User: The target is a bacterial methylated-DNA--protein-cysteine methyltransferase.

Target sequence: MKKQNNQPWYFNTFATQACDVTLVGSDEGLHILHLETGEGKKDGFIIEQDWIEDNARFSDVKQQLIEYFSGSRQDFDLSTPLAPIGTPFQQSVWHALNQIQTGSTCRYMDIANQIHNPKAVRAVGAAIGKNPIPVIIPCHRVVGANGSLTGFAHGIPMKQTLLNLEGVSF

Starting nanobody: QVQLQESGGGLVQAGGSLRLSCAASGSVSSYYVMTWYRQAPGKQREWVATMTFRNRALYASSVEGRFTLSRDNAKNTVYLQMNSLKPEDTAVYYCNLAQKDGLYWGQGTQVTVSS

Backbone model:
């Protein structure tokens, strides 16, 4: 148990056509995808001092994100495992998000039903907002009851941008 | 509240050019994204191009290389330079602004490209 927190974590920061991206992970896989949409501190993201810069890590993720933000890719086919860290409830929500097809959206209630907990819609929304690997785990594809774009950790402008790249009509 | 005013539409022959502008006024935040959409009769509205908050431009594949977003000396104004226009570019072009409190839409400007 204690040894899990002693494994080294690595990061790789690069530019895309929409924003700078930082990938963070370990030998277990990708833990965090951060979209730099402003001043870097707006969402509380900080590269920790003991994380090791390694620009060769997650190269398939980096390349496919560059292609995604250029509009030449809409789906991901990664060899790097996704290893989002969270509670069992959060993991069930994030797993359900992965089933939303590119070009489609669904409602928060749909996710709650899919995890067999229809009374937990607010908790589902909170878990969606805690998604540590946005874009690849497609939390942006969940919209409000009236099509509202609220509930994306990186804000409405980025959520709209992701949906535009995926061909979702407004 | 934010208000958007599009201008620059019109009739042009295939191969020609037009420049659309979108000026935002009112309670515009320091963090926003401006987007052009278009809608041809009987079709769904489609994304054309986005000027991001870092002045990076994203384009739909159907317009890449022909359309260029820019920002002039005017504040909160973006331009869509449309070159090598084709009849399939005929549509009402809508400006959109996204910021933390929601989406705002202009009333649209007609672009007609004759063959």
């Amino acid at each position: 148990m204690k040894k899990q927190n002693n494994q080294p974590w690595y990061f790789n920061t690069f530019a895309t056509q929409a924003c700078d991206v930082t990938l963070v992970g370990s030998d277990e896989g990708l833990h965090i995808l951060h979209l730099e949409t402003g001043e870097g501190k707006k969402d509380g993201f900080i590269i920790e001092q003991d994380w090791i810069e390694d620009n060769a890590r997650f190269s398939d993720v980096k390349q496919q994100l560059i292609e995604y933000f250029s509009g030449s890719r809409q789906d991901f086919d990664l060899s790097t495992p996704l290893a989002p860290i969270g509670t069992p409830f959060q993991q069930s929500v994030w797993h359900a998000l992965n089933q939303i097809q590119t070009g489609s959206t669904c409602r928060y209630m749909d996710i709650a039903n899919q995890i067999h907990n229809p009374k937990a819609v607010r908790a589902v929304g909170a878990a969606i907002g805690k998604n540590p690997i946005p874009v690849i785990i497609p939390c942006h594809r969940v919209v409000g009851a009236n099509g509202s774009l609220t509930g994306f950790a990186h804000g409405i402008p980025m959520k709209q941008t992701l949906l535009n790249l995926e061909g979702v009509s407004f | 509240q934010v208000q958007l005013q599009e201008s620059g539409g019109g009739l042009v022959q295939a191969g020609g050019s037009l420049r659309l502008s979108c000026a935002a006024s009112g309670s515009v935040s320091s963090y926003y994204v401006m987007t052009w959409y278009r809608q041809a009769p009987g079709k769904q509205r489609e994304w054309v191009a986005t000027m991001t908050f870092r002045n990076r431009a994203l384009y739909a594949s159907s317009v890449e290389g022909r359309f260029t977003l820019s920002r002039d000396n005017a504040k909160n104004t973006v331009y869509l330079q449309m070159n090598s226009l084709k009849p399939e570019d005929t549509a009402v072009y809508y400006c959109n602004l996204a910021q933390k409190d929601g989406l705002y839409w202009g009333q649209g400007t007609q672009v007609t490209v004759s063959s």

Reply: All structures and binding effects here are computed estimates that experiments would have to confirm.

User: What does Arg56Lys do in the binder's CDR2?

Reply: It ranks about the same, so the parent sequence stays. Lysine keeps arginine's contact with target Gln17 but loses its hydrogen bond to the Thr16 backbone, and binder Trp105 leaves target Phe170. Neither loss appears costly here.

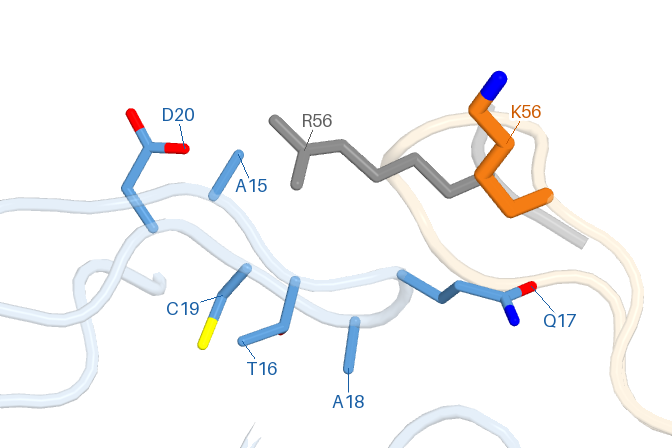
Arg56Lys near target Thr16 and Gln17, with the old side chain gray, the new one orange and target residues blue. Only one of the repeated predictions is pictured each time, with dashes for its possible hydrogen bonds; a bond that most other predictions lack is treated as absent in the text.

User: What about Leu103Asp in CDR3?

Reply: That is a large predicted loss. Leucine rests against target Leu149, and a carboxylate probably suits that hydrophobic neighbour poorly, though the mutant cannot be placed reliably.

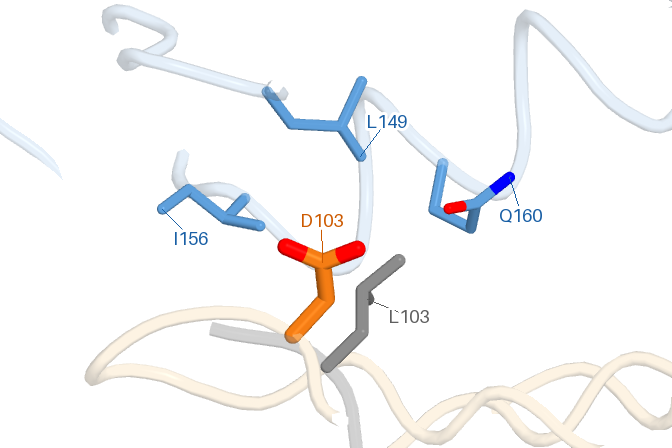
Leu103Asp beside target Leu149, Ile156 and Gln160.

User: And Phe53His in CDR2?

Reply: This design ranks better and becomes the parent sequence. Phenylalanine lies against target Thr37, whereas histidine finds no consistent partner, so the contacts do not explain the gain.

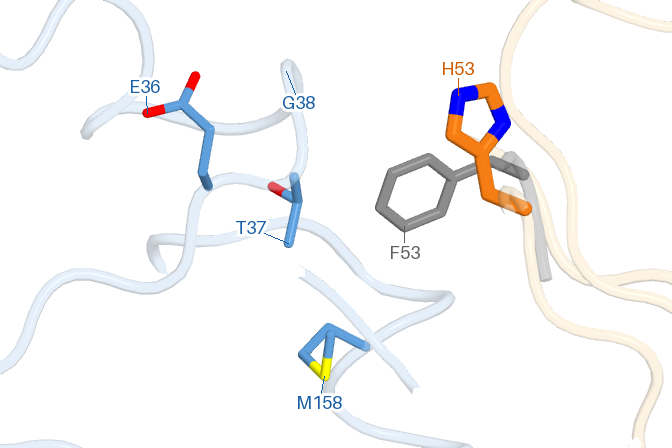
Phe53His near target Thr37 and Gly38.

User: How does Leu58Val+Leu103Tyr fare?

Reply: It ranks far lower. The leucines contact target Gln17 and Leu149 respectively, and the mutant has no dependable binding geometry. Valine may be too short to reach Gln17, but this design cannot separate the two mutations.

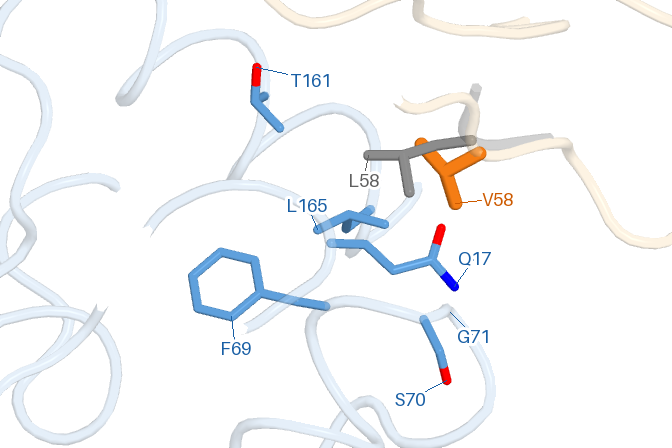
Leu58Val, overlaid on the parent's pose, near target Gln17 and Leu165.

User: What happens with Thr52Leu+His53Phe+Ala57Thr, all in CDR2?

Reply: The modelled interaction gets stronger, making this the parent sequence. Thr52 only grazes target Gln17 and Ala18, while leucine settles against Ala18 and the helix residue Thr161. Binder Arg56 also gains contacts with target Ala18 and Cys19. The restored Phe53 and new Thr57 merely brush the target, so added nonpolar packing at 52 is a plausible cause, though it is not isolated.

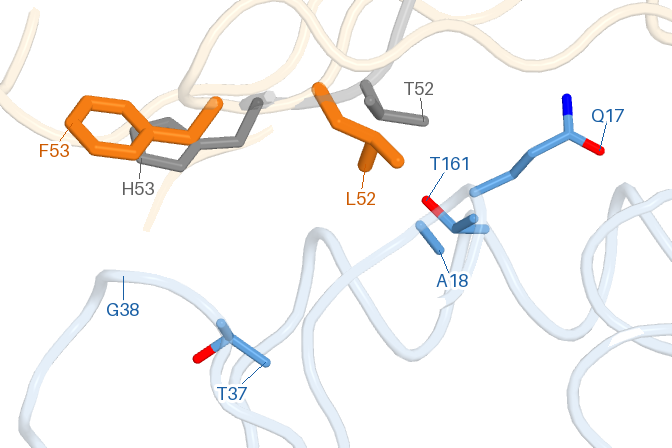
Thr52Leu and His53Phe near target Ala18, Thr37 and Thr161.

User: What does Tyr31Lys do in CDR1?

Reply: The predicted effect is negative. Lysine keeps tyrosine's contact with target Glu39 and adds a hydrogen bond to the Gly38 backbone, while binder Phe53 also reaches Glu39. These contacts leave the loss unexplained, but placing opposite charges together evidently guarantees no gain.

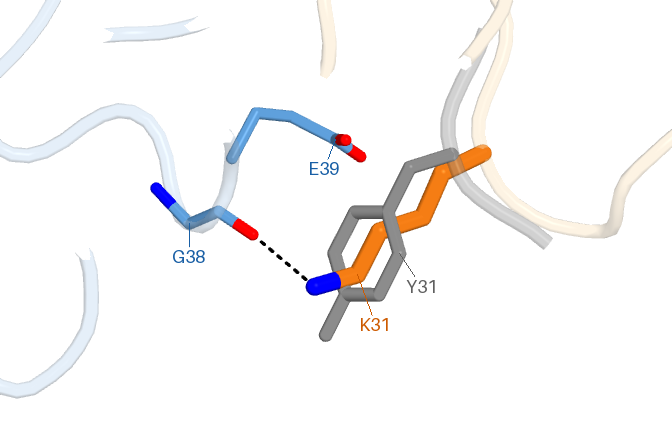
Tyr31Lys beside target Gly38 and Glu39.

User: And Arg56Tyr+Leu58Lys+Lys100Arg?

Reply: It ranks far worse, with no reliable placement. In the parent sequence, Arg56 forms a salt bridge with target Asp20 and hydrogen-bonds to the Thr16 backbone, Leu58 lies against target Gln17 and Leu165, and Lys100 skims target Ile156. Removing the salt bridge or putting charge beside Leu165 could each contribute.

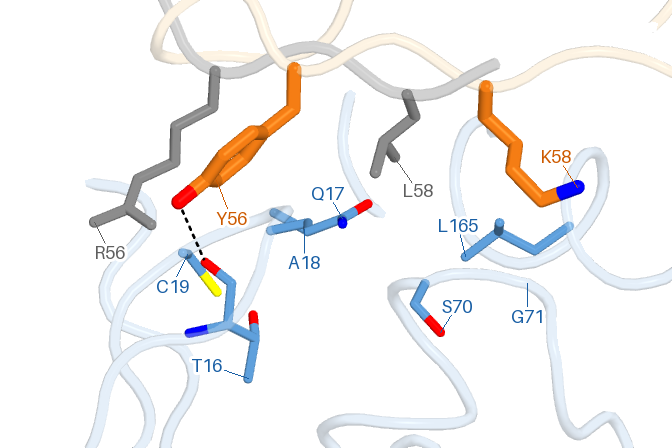
Arg56Tyr and Leu58Lys near target Thr16, Gln17 and Leu165.

User: What about Gly102Ser in CDR3?

Reply: The predicted effect is neutral, and the mutation is not kept. Glycine grazes target Ile156, while serine has no lasting contact. Binder Leu103 gains Ile156 as binder Tyr37 and Trp105 lose target Phe170, shifts that may offset each other.

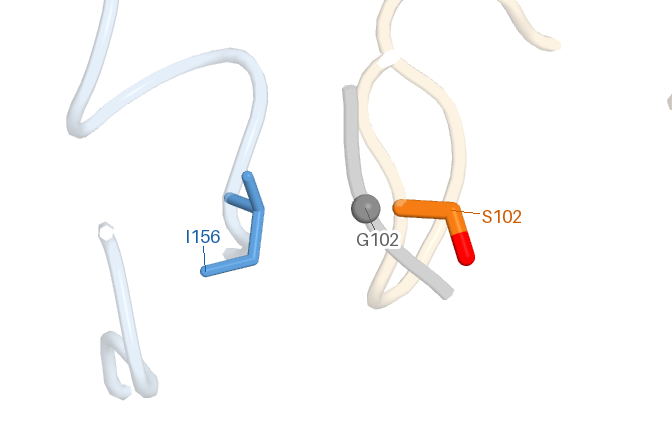
Gly102Ser near target Ile156.

User: How does Tyr31Leu+Leu52Met+Leu103Tyr compare?

Reply: It ranks about level, so the parent sequence stands. Leu31 touches target Gly38 as well as Glu39, Met52 keeps target Ala18 and Thr161, and Tyr103 spans target Leu149 and Ile156. Other contacts come and go, with binder Leu58 losing target Leu165. Since tyrosine at 103 is tolerated in this setting, Leu58Val becomes the likelier cause of the earlier double mutant's loss.

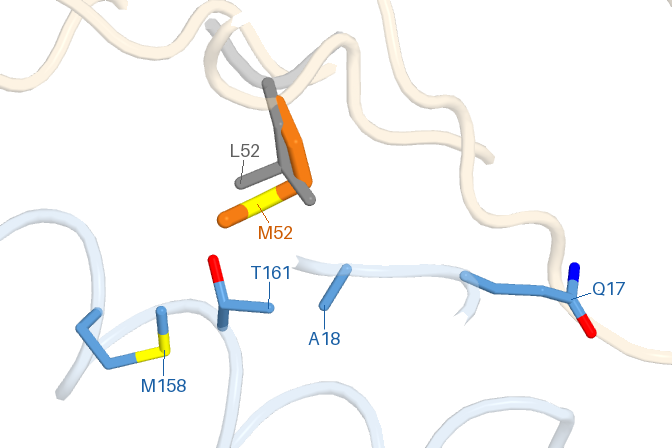
Leu52Met near target Ala18 and Thr161.

User: And Asn55Asp in CDR2?

Reply: The modelled interaction is essentially unchanged, and Asn55 stays. Neither side chain engages the target consistently, which probably explains why the added charge matters little.

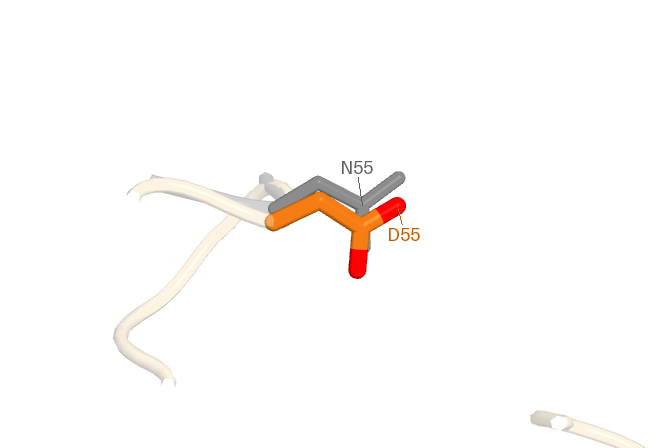
Asn55Asp, with no target residue close enough to draw.

User: What comes of Tyr31Ile+Leu103Glu?

Reply: The modelled interaction gets much weaker. Ile31 still touches target Glu39, but Glu103 trades target Leu149 for a hydrogen bond to Gln160. That glutamine also switches partners from binder Tyr37 to Thr35, and binder Trp105 loses target Phe170. Together with Leu103Asp, this suggests that acids suit position 103 poorly, although Ile31 may contribute.

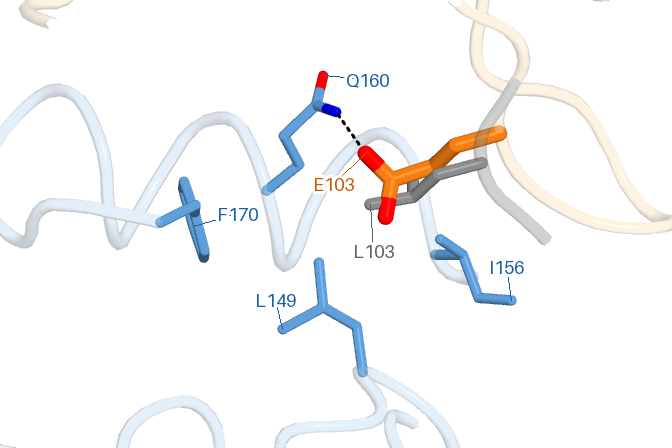
Leu103Glu near target Leu149, Ile156 and Gln160.

User: What about Tyr31Asn+Leu52Ser+Lys100Ser?

Reply: The predicted effect is strongly negative. No trustworthy pose emerges, so the new contacts are unknown. Small, polar serine probably cannot replace leucine against target Ala18 and Thr161, but the other mutations, near target Glu39 and Ile156, may matter too.

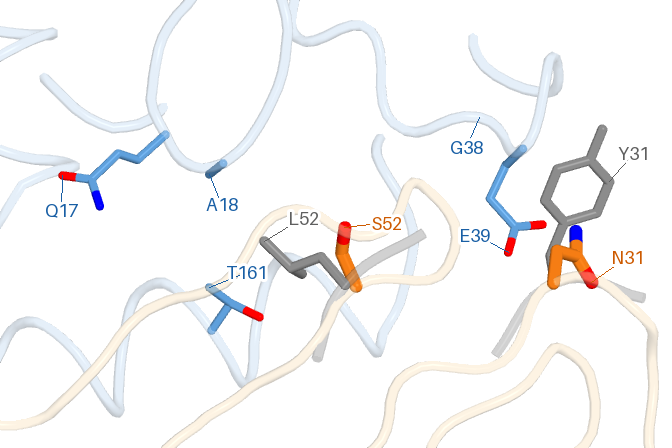
Leu52Ser and Tyr31Asn, overlaid on the parent's pose, near target Ala18, Glu39 and Thr161.

User: And Leu58Arg alone?

Reply: It ranks far lower, and its position on the target is uncertain. Leucine fits against target Gln17 and Leu165, a partly hydrophobic spot that probably accommodates a long, charged side chain badly.

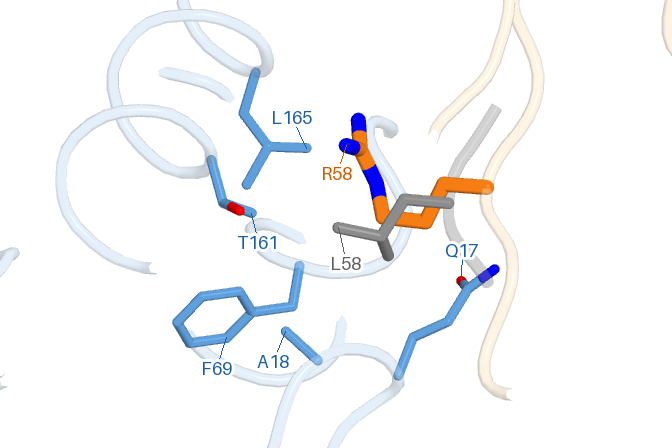
Leu58Arg near target Gln17, Phe69 and Leu165.

User: What does Leu52Met+Leu58Phe+Gly102Asn give?

Reply: A large predicted loss results. Met52 adds target Met158 and Phe58 adds target Ala18, while Asn102 has no stable partner. Elsewhere, despite some new contacts, binder Tyr31, Tyr37 and Gln44 lose target Glu39, Phe170 and Ser169 respectively. Methionine at 52 is tolerated in another design, so the bulky ring at 58 may be shifting the binder, though Asn102 is not excluded.

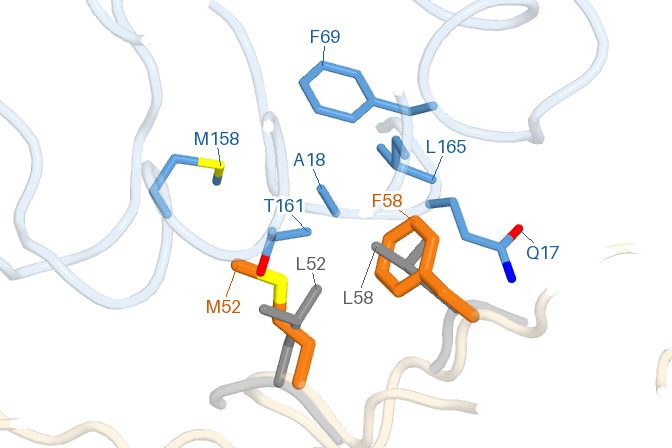
Leu58Phe and Leu52Met near target Ala18, Met158 and Leu165.

User: How about Tyr31Asn+Thr35Leu+Leu52Val?

Reply: This design ranks much worse. Asn31 hydrogen-bonds to target Glu39, and Leu35 presses on target Gln160, which threonine only skims. Val52 loses target Thr161 and scarcely reaches Ala18. That fits a need for a longer side chain at 52, though crowding at Gln160 is also possible.

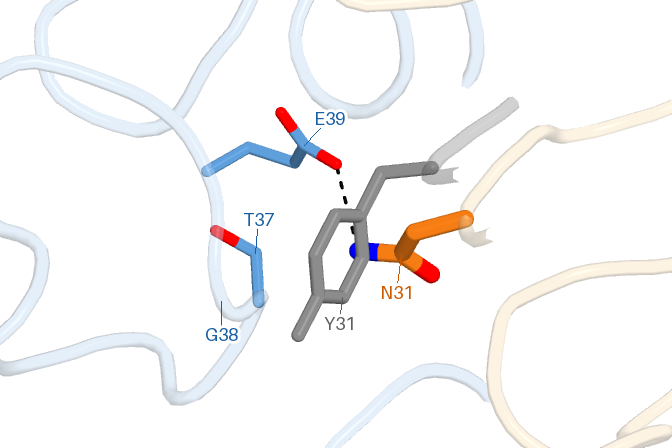
Tyr31Asn near target Thr37, Gly38 and Glu39.

User: And Tyr31Ser+Gly102Ser?

Reply: It brings a predicted gain and becomes the parent sequence. Ser31 replaces tyrosine's packing against target Glu39 with a hydrogen bond, and binder Phe53 now rests on target Glu39 and Pro157. Ser102 has no regular contact and is neutral alone, so Ser31 probably drives the gain, perhaps by leaving room for Phe53.

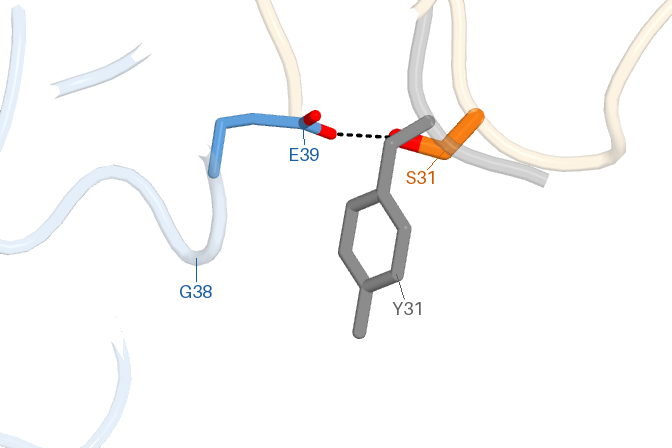
Tyr31Ser beside target Gly38 and Glu39.

User: Which design ranks highest overall?

Reply: The one carrying Tyr31Ser+Thr52Leu+Ala57Thr+Gly102Ser, which ranks far better than the start and has a confidently predicted interface.

Its sequence: QVQLQESGGGLVQAGGSLRLSCAASGSVSSSYVMTWYRQAPGKQREWVATMLFRNRTLYASSVEGRFTLSRDNAKNTVYLQMNSLKPEDTAVYYCNLAQKDSLYWGQGTQVTVSS

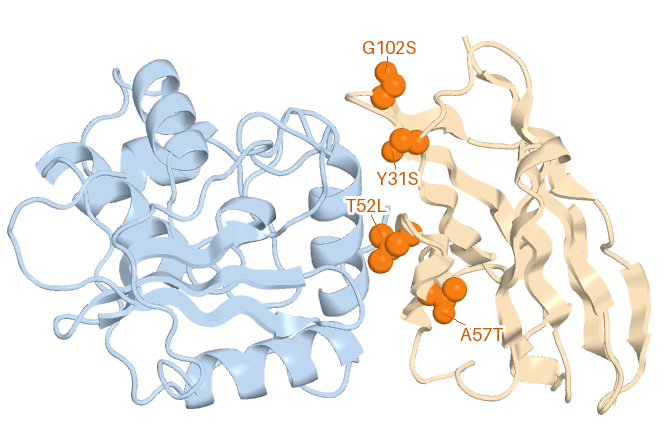
The whole complex, with the target pale blue, the binder pale orange and side chains that differ from the start as orange spheres.

User: What does this target want from a binder?

Reply: The predictions favor leucine-like nonpolar side chains at three binder positions: 52 against target Ala18 and Thr161, 58 against Gln17 and Leu165, and 103 against Leu149. Methionine at 52 and tyrosine at 103 appear tolerable, whereas every design replacing Leu58 ranks far worse. They also favor serine at 31, bonding to target Glu39, and a basic residue at 56, near target Asp20.

The binder's framework supplies further contacts, though no mutation tests them. Tyr37 hydrogen-bonds to target Gln160 and Asn164, Trp47 covers target Asn164 and Leu165, and Gln44, Arg45 and Trp105 hold the target's Ser169 and Phe170 tail.

The predictions argue against acids at 103, charge at 58, lysine at 31 and, less directly, short side chains at 52. Extra contacts alone do not ensure a higher rank, especially when existing ones are displaced.